Antibody side-chain swaps against a TusA family sulfurtransferase

The target is a sulfurtransferase TusA family protein from Alphaproteobacteria, possibly a single domain of it. Its site is a patch of strands flanked by a helix and loops, mixing charged and hydrophobic side chains. The binder is an antibody Fv. All structures and binding effects here are model predictions, not experimental findings.

Target sequence: MKKKSDYCIVIDTTGLRCPLPVLKVRKNLPTLKGTDLALIIADDPLAEIDLRHFCSIKNYKIRNISSNKSDEKQYYEIMRLNSK

Starting Fv: VH: EVKLHQSGAELVNPGASVKISCKAPGYISTYFYMEWVKQRPGHGLEWIGEIFPGNGKTNYNEKFKDKATFTADTSSNTAYMQLSSLTSDDSAVYYCAKTFMLYWGQGTTVTVSS VL: DIELTQSPSSMYASLGERVTITCKASQDIYNNLNWFQQKPGKSPKTLIYHTSYLQDGVPSRFSGSGSGQDYSLIISSLEFEDMGIYYCLQDDNIPFTFGGGTKLELK

Folding the sequences together gives this model.
């Protein structure tokens, strides 16, 4: 049995400027299922606003996991929001 | 009502380790992160970190990364937190919680003897 | 780390009163704010998640609102069983952090 990746997809948007990071995410992110976890990597500080808006529209939870990084990149996890 | 079930109270010596278990009902055991929380009397609540049982991904509060270690066994729907090198500051009630903290365990009291 | 400041730290209220508890974050947390109740000797019980979503089994007298940095928990008409300590939690940015709590006592 081979090991499963931590993420169902990793979308690297480093080197892209607003609005290109969120456009790349919109094109490449599949519809997330209940156990799916996606990682977005960005280095444009303006990408955060667009990514959060996109997740709000999709009813996705987005979390900033960039703490402790010294590489000046932003790391976001995206998953389904449990609406119950 | 959904309940998480934690292992029982522990009385331990300084310098020892303890491993706390948290079992989720099977129908929610694969959902999202299992969270771990510390509560000392009169000190409120502190997030220790989390584990995603499906793939083992962990995120630790930096304050606890040298104290706590998370594992999970999806076949038994059980997550574990090991606390190492125990001191009196580690005496607390520890909770597991799941799915954006919607479901809480009953708590596990750890007492580190002086 | 994101700091959450709850107000008030304690309060007295009468049965049937409308109670409002606030939680202010040190930065925008994008509605990633949850509310818990804890009674003495018991584990926390989730009331509200994601600002305004009511957890199953929680009475409809509880509601939540807010955006940006400013969030509120509202009890529309206080009941005897509502006494306890209330906490907010942000789960927008690791490490997740809790408010200091609000002790609600019957007058």
């Amino acid at each position: 049995m081979k090991k499963k990746s931590d993420y169902c997809i990793v979308i690297d948007t480093t080197g892209l400027r607003c609005p290109l990071p969120v456009l790349k995410v919109r094109k490449n992110l599949p519809t997330l299922k209940g156990t799916d976890l996606a990682l977005i990597i960005a280095d444009d500080p303006l990408a955060e606003i667009d990514l959060r808006h996109f997740c709000s529209i999709k009813n996705y939870k987005i979390r900033n996991i960039s703490s402790n990084k010294s590489d000046e990149k932003q790391y976001y996890e995206i998953m389904r929001l449990n609406s119950k | 009502e959904v309940k998480l079930h934690q292992s029982g109270a522990e009385l331990v010596n300084p310098g020892a380790s303890v491993k706390i278990s948290c079992k989720a009902p099977g129908y929610i055991s694969t959902y999202f992160y299992m969270e771990w929380v510390k509560q000392r009397p009169g000190h409120g609540l502190e997030w220790i970190g989390e584990i995603f049982p499906g793939n083992g991904k962990t995120n630790y509060n930096e304050k606890f990364k040298d104290k706590a270690t998370f594992t999970a066994d999806t076949s038994s729907n059980t997550a574990y937190m090991q606390l190492s090198s125990l001191t009196s500051d580690d005496s607390a009630v520890y909770y597991c919680a799941k799915t954006f903290m919607l479901y809480w365990g009953q708590g596990t009291t750890v007492t580190v003897s002086s | 780390d994101i700091e959450l400041t709850q107000s008030p730290s304690s309060m007295y209220a009468s049965l049937g009163e409308r109670v409002t508890i606030t939680c202010k974050a040190s930065q925008d947390i994008y509605n990633n704010l949850n509310w818990f109740q804890q009674k003495p000797g018991k584990s926390p019980k989730t009331l509200i998640y994601h600002t305004s979503y009511l957890q199953d089994g929680v009475p409809s007298r509880f509601s939540g609102s807010g955006s940006g940095q400013d969030y509120s928990l509202i009890i529309s008409s206080l009941e005897f069983e509502d006494m306890g300590i209330y906490y907010c939690l942000q789960d927008d940015n690791i490490p997740f952090t809790f408010g200091g709590g609000t002790k609600l006592e019957l007058k």

Numbering is sequential along each chain. Binder residues are labelled heavy-chain or light-chain, and unlabelled residues are the target's. Each step is compared with the parent, the best design up to that point.

Step 1. Heavy-chain L102N accompanies light-chain Y30R and Y49L. Heavy-chain Leu102 has no steady contact, light-chain Tyr30 rests on Arg52, and light-chain Tyr49 lies against Ser83, hydrogen-bonding its backbone. Following these swaps, predicted binding is greatly reduced, and the parent stays. No reliable pose emerges. An arginine facing Arg52 and the lost tyrosine hydrogen bond are both plausible causes.

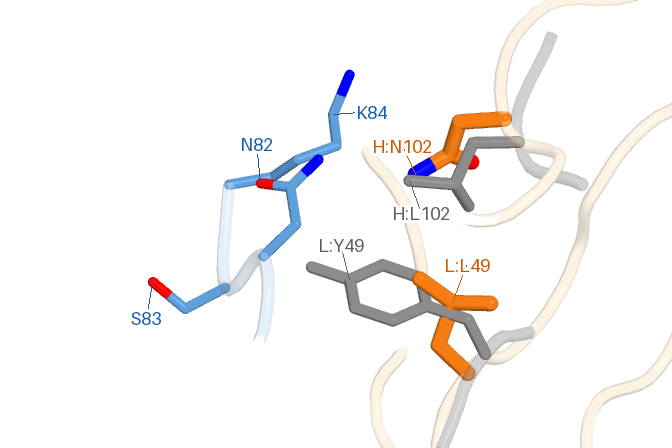
Light-chain Y49L and heavy-chain L102N overlaid on the parent's pose near Asn82, Ser83 and Lys84, with old side chains gray, new ones orange and target residues blue. The close-ups each come from a single predicted structure, whose polar contacts are dashed; a bond that most other predictions lack is treated as absent in the text.

Step 2. Heavy-chain F100Y alters a ring touching Lys61, Met79 and Leu81, and light-chain N93R replaces a side chain resting on Asn64. Here the takeaway is that predicted binding improves, and both swaps carry forward. Heavy-chain Tyr100 leaves Met79 but hydrogen-bonds the Arg80 backbone. Light-chain Arg93 retains Asn64 and forms a salt bridge with Glu48, despite nearby Arg52. Either new polar contact could explain the gain.

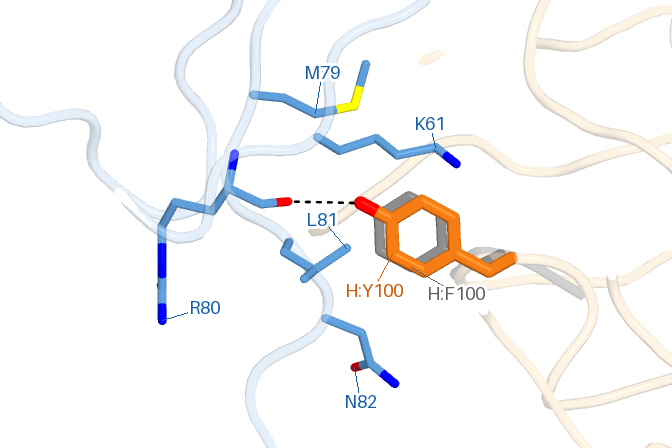
Heavy-chain F100Y with Lys61, Met79, Arg80 and Leu81.

Step 3. The swaps are light-chain D91S, D92N and I94V. The aspartates form salt bridges with Lys61 and Arg52, respectively, while the isoleucine touches Ile65 and makes backbone hydrogen bonds to Asn64 and Ser67. Seemingly, the variant's predicted affinity is far below the parent's, and it is dropped. Its pose is uncertain. Removing both acids from this basic patch at once may be too costly.

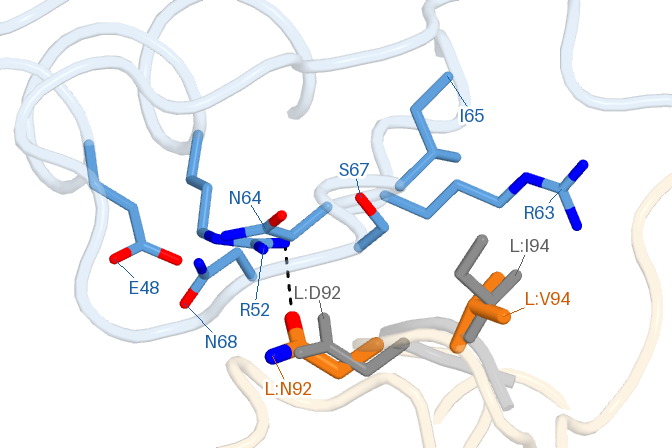
Light-chain D92N and I94V with Arg52, Asn64, Ile65 and Ser67.

Step 4. Heavy-chain G54S and K57R join light-chain D92N and F96Y. Heavy-chain Gly54 has no steady contact, and heavy-chain Lys57 touches Asp6 and Tyr7 and pairs with Glu77. Light-chain Asp92 pairs with Arg52, and light-chain Phe96 lies on Arg63. The model suggests these swaps make a tighter binder, which becomes the parent. Heavy-chain Arg57 keeps Glu77 and hydrogen-bonds Tyr7, while light-chain Tyr96 and Asn92 hydrogen-bond Arg63 and Arg52, respectively. These bonds may outweigh the lost salt bridges to Arg52 and Glu48.

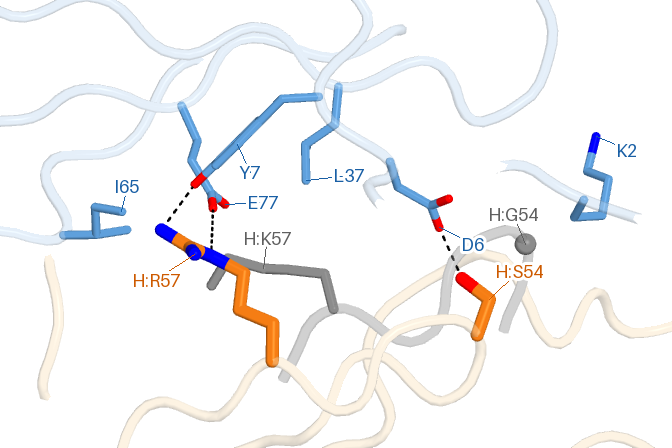
Heavy-chain K57R and G54S with Asp6, Tyr7 and Glu77.

Step 5. Light-chain T51A, D91S and I94V replace, in order, a threonine without steady contact, the acid paired with Lys61 and the isoleucine against Asn64 and Ile65. If tested, this variant is expected to come out behind the parent, which stays. Light-chain Val94 preserves the old contacts, and light-chain Ser91 hydrogen-bonds Lys61. Packing on Leu81 and Lys69 is lost elsewhere, which may contribute, but no single swap can be blamed.

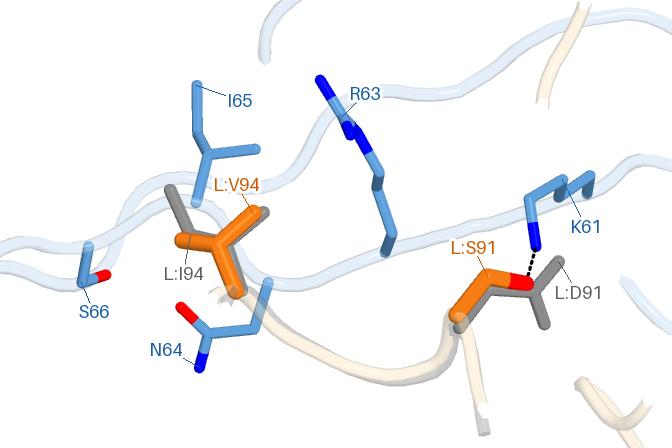
Light-chain I94V and D91S with Lys61, Asn64 and Ile65.

Step 6. Heavy-chain Y33F removes the hydroxyl from a residue that touches Leu37 and Arg63 and hydrogen-bonds Glu77. Light-chain I94A shortens the residue against Asn64 and Ile65. Following these swaps, computed binding falls sharply, and neither is kept. The pose shifts, heavy-chain Phe33 retains only Arg63, and heavy-chain Arg57 loses its bonds to Tyr7 and Glu77. Light-chain Ala94 no longer pairs with the Asn64 backbone or reaches Ile65. Two anchors probably loosen together.

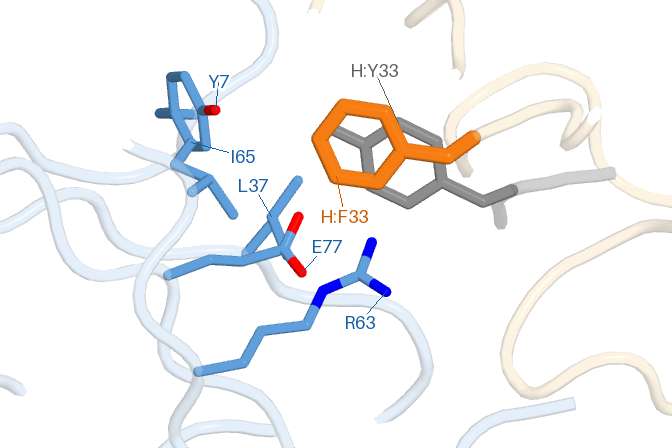
Heavy-chain Y33F with Leu37, Arg63 and Glu77.

Step 7. Heavy-chain F32S and M101D accompany light-chain I94V. Heavy-chain Phe32 touches Thr35 and Met79, heavy-chain Met101 has no steady contact, and light-chain Ile94 sits against Asn64 and Ile65. The takeaway is that modelled binding improves, giving a new parent. Light-chain Val94 keeps those contacts, heavy-chain Ser32 only grazes Met79, and heavy-chain Asp101 finds no partner. The benefit may be indirect, since nearby heavy-chain residues gain contacts with Gly34, Thr35 and the Asp6 backbone.

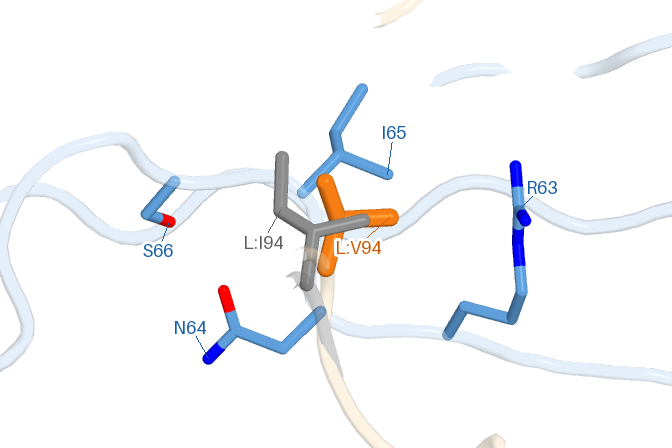
Light-chain I94V with Asn64 and Ile65.

Step 8. Heavy-chain N55T and R57M join light-chain Y30Q. Heavy-chain Asn55 hydrogen-bonds the Asp6 backbone, heavy-chain Arg57 bonds to Asp6, Tyr7 and Glu77, and light-chain Tyr30 touches Glu48 and Arg52. The variant's computed affinity appears much lower than that of the parent, which stays. In a shifted pose, all three replacements make only packing contacts. Methionine cannot form arginine's salt bridges, a likely cost beside two target acids.

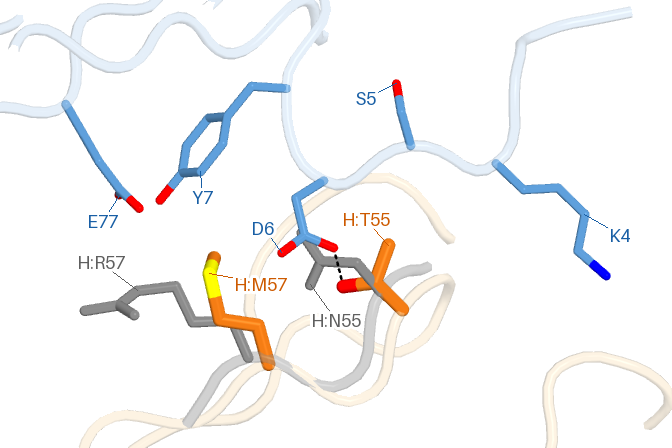
Heavy-chain R57M and N55T with Asp6, Tyr7 and Glu77, the old binder overlaid on the new pose.

Step 9. Heavy-chain Y100F accompanies light-chain N32D and Y96F. Heavy-chain Tyr100 touches Lys61 and hydrogen-bonds the backbone from Arg80 to Asn82. Light-chain Asn32 grazes Arg52, and light-chain Tyr96 hydrogen-bonds Arg63. These swaps likely make a looser binder, by prediction, and are dropped. Heavy-chain Phe100 has no steady contact, and light-chain Phe96 merely rests on Arg63. A new salt bridge from light-chain Asp32 to Arg52 apparently cannot offset the missing hydroxyls.

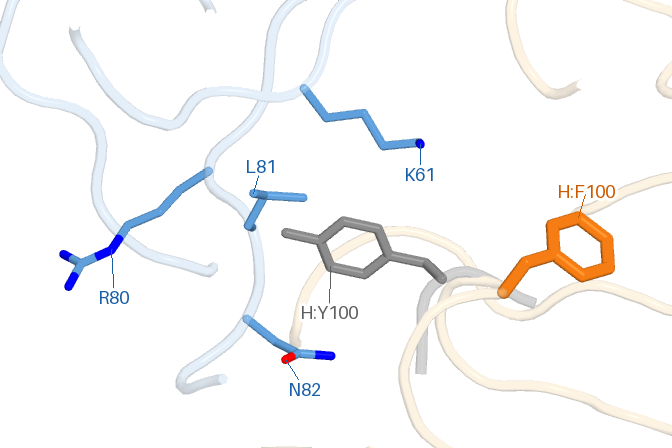
Heavy-chain Y100F with Lys61, Arg80, Leu81 and Asn82.

Step 10. The swaps are light-chain D56N, R93Q and V94N. The aspartate has no steady contact, the arginine hydrogen-bonds Asn64 and the Ser66 backbone and touches Lys69, and the valine lies against Asn64 and Ile65. If tested, the variant is predicted to finish far behind the parent, which stays. The pose shifts, and light-chain Gln93 keeps only Lys69. Light-chain Asn94 preserves the old contacts, although its polar amide probably suits hydrophobic Ile65 poorly.

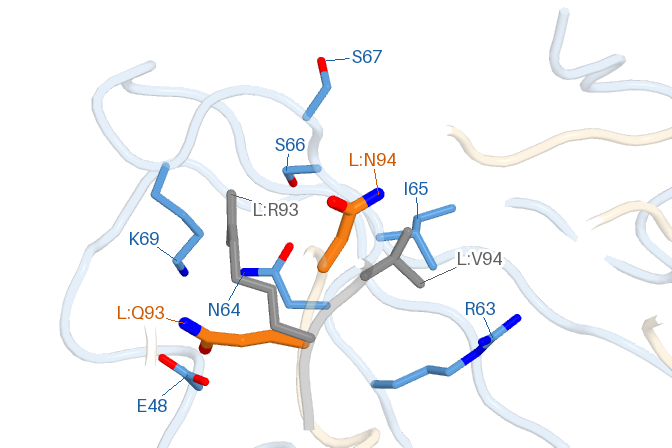
Light-chain R93Q and V94N with Asn64, Ile65, Ser66 and Lys69.

Step 11. Heavy-chain L102D changes a residue without steady contact, and light-chain D91S replaces the acid paired with Lys61. Following these swaps, predicted binding is much reduced, and the parent stays. Light-chain Ser91 only brushes Lys61 and Arg63, heavy-chain Asp102 finds no partner, and packing on Gly34, Thr35 and Met79 is lost. The unreplaced salt bridge may matter, as may a new acid beside heavy-chain Asp101.

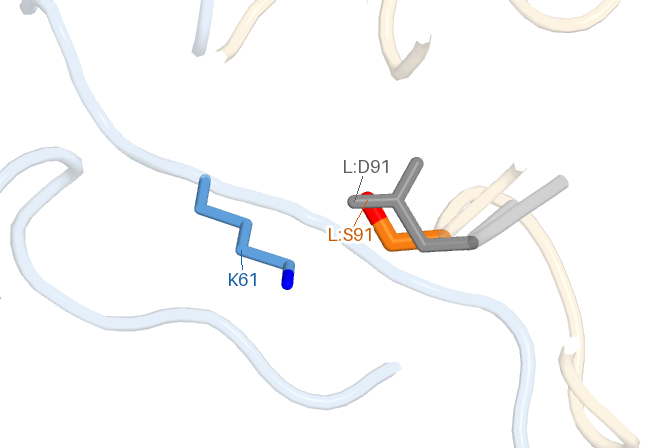
Light-chain D91S with Lys61.

Step 12. Heavy-chain T30I joins light-chain T51A and D91S. Heavy-chain Thr30 grazes Thr35, light-chain Thr51 has no steady contact, and light-chain Asp91 pairs with Lys61. The takeaway is that predicted binding improves, and all three carry forward. In a shifted pose, light-chain Ser91 hydrogen-bonds Lys61 through both side chain and backbone, and heavy-chain Tyr100 gains packing on Met79 and Arg80. The other new residues make no steady contact. Both light-chain swaps also appear in step 5, so their effect seems to depend on the surrounding sequence.

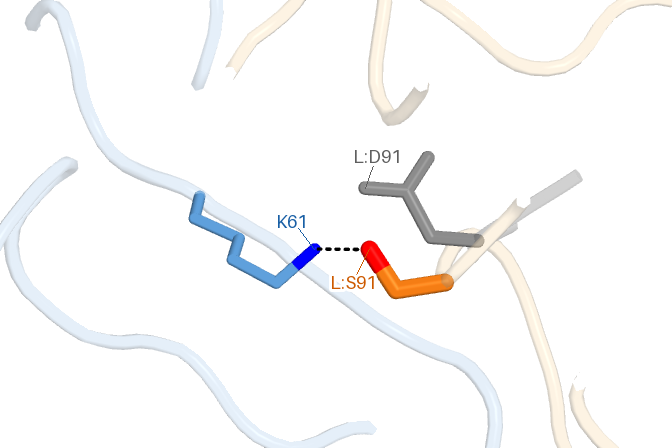
Light-chain D91S with Lys61.

Step 13. Heavy-chain R57K and D101A accompany light-chain R93K and V94I. Heavy-chain Arg57 bonds to Tyr7 and Glu77, and heavy-chain Asp101 to Ser83. Light-chain Arg93 hydrogen-bonds the Ser66 backbone, and light-chain Val94 lies against Asn64 and Ile65. Modelled affinity seems far lower than that of the parent, which stays. The pose shifts and those bonds to Tyr7, Glu77, Ser83 and Ser66 disappear, while light-chain Ile94 keeps the valine's contacts. Lysine preserves charge but may lack arginine's hydrogen-bonding reach.

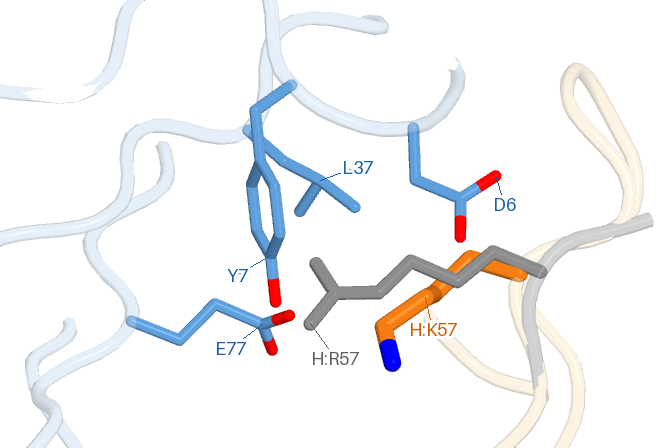
Heavy-chain R57K with Asp6, Tyr7 and Glu77, the old binder overlaid on the new pose.

Step 14. Heavy-chain E50W, R57W and Y100W replace, in order, the acid paired with Arg63, the arginine bonded to Tyr7 and Glu77, and the tyrosine lying along Met79, Arg80, Asn82 and Ser83. The prediction is that they make a much looser binder, so the parent stays. No dependable pose is found. The bulky indoles remove charge pairing and probably crowd the interface.

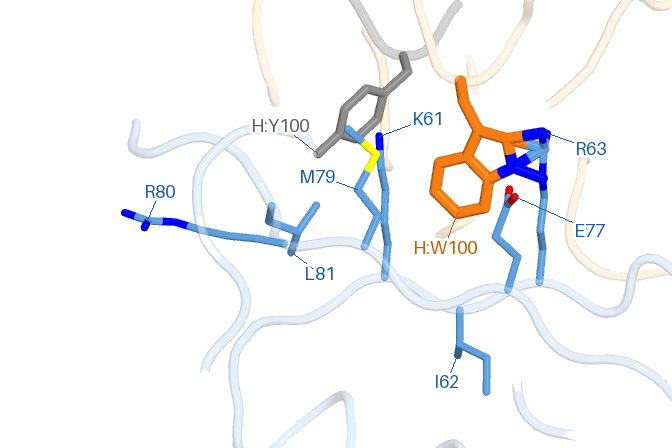
Heavy-chain Y100W with Met79, Arg80 and Leu81.

Step 15. Heavy-chain S29R and F52I join light-chain Y49R and R93S. Heavy-chain Ser29 grazes Thr35, and heavy-chain Phe52 covers Asp6 and Leu37. Light-chain Tyr49 hydrogen-bonds Asn82, and light-chain Arg93 holds Asn64 and Ser66. If tested, this variant is expected to trail the parent by far, and it is dropped. In a shifted pose, light-chain Arg49 hydrogen-bonds the Ser83 backbone, but the other replacements hardly reach the target. Heavy-chain Tyr100 also loses Arg80, so the cost is probably shared.

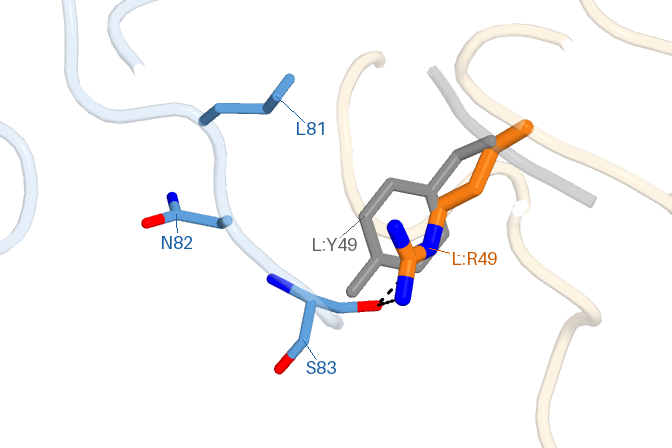
Light-chain Y49R with Leu81, Asn82 and Ser83.

Step 16. Heavy-chain S54H replaces a serine hydrogen-bonded to Asp6, and heavy-chain G56M replaces a glycine without steady contact. Following these swaps, predicted binding is greatly reduced, and the parent stays. Neither new side chain holds the target, and light-chain contacts with Ile62 and Arg63 weaken. The lost Asp6 bond may contribute, as may loop strain from replacing glycine.

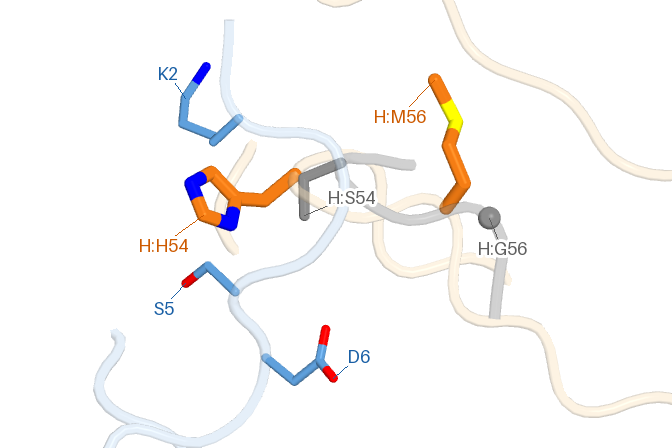
Heavy-chain S54H and G56M with Lys2, Ser5 and Asp6.

The best design is that of step 12, which accumulates the swaps of steps 2, 4, 7 and 12. It is predicted to bind far better than the start, with a confidently modelled interface.

Final Fv: VH: EVKLHQSGAELVNPGASVKISCKAPGYISIYSYMEWVKQRPGHGLEWIGEIFPSNGRTNYNEKFKDKATFTADTSSNTAYMQLSSLTSDDSAVYYCAKTYDLYWGQGTTVTVSS VL: DIELTQSPSSMYASLGERVTITCKASQDIYNNLNWFQQKPGKSPKTLIYHASYLQDGVPSRFSGSGSGQDYSLIISSLEFEDMGIYYCLQSNRVPYTFGGGTKLELK

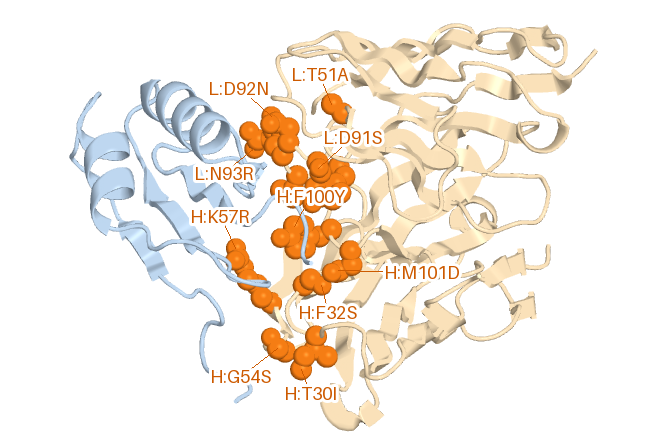
The final complex, with the target pale blue, the binder pale orange and side chains that differ from the start as orange spheres.

Because swaps come in groups, preferences at single positions remain inferences. Around Arg63 and Glu77, the predictions favor complementary charges and hydrogen-bonding rings: heavy-chain Glu50 and light-chain Tyr96 for Arg63, and heavy-chain Tyr33 and Arg57 for Glu77. They favor heavy-chain Tyr100 against the backbone at Arg80 and Asn82, with light-chain Tyr49 and heavy-chain Asp101 alongside. Near Asp6, they favor aromatic heavy-chain Phe52 and small, polar heavy-chain Ser54.

Along the Asn64 strand, the predictions favor light-chain Arg93 and a branched hydrophobic residue, such as light-chain Val94, that covers Ile65 while its backbone pairs with Asn64. Lys61 and Arg52 accept neutral partners, light-chain Ser91 and Asn92, though the serine succeeds in only one of the combinations tried. The predictions argue against stripping the interface tyrosines of their hydroxyls, replacing the two binder arginines even with lysine, or introducing bulky side chains at these polar anchors.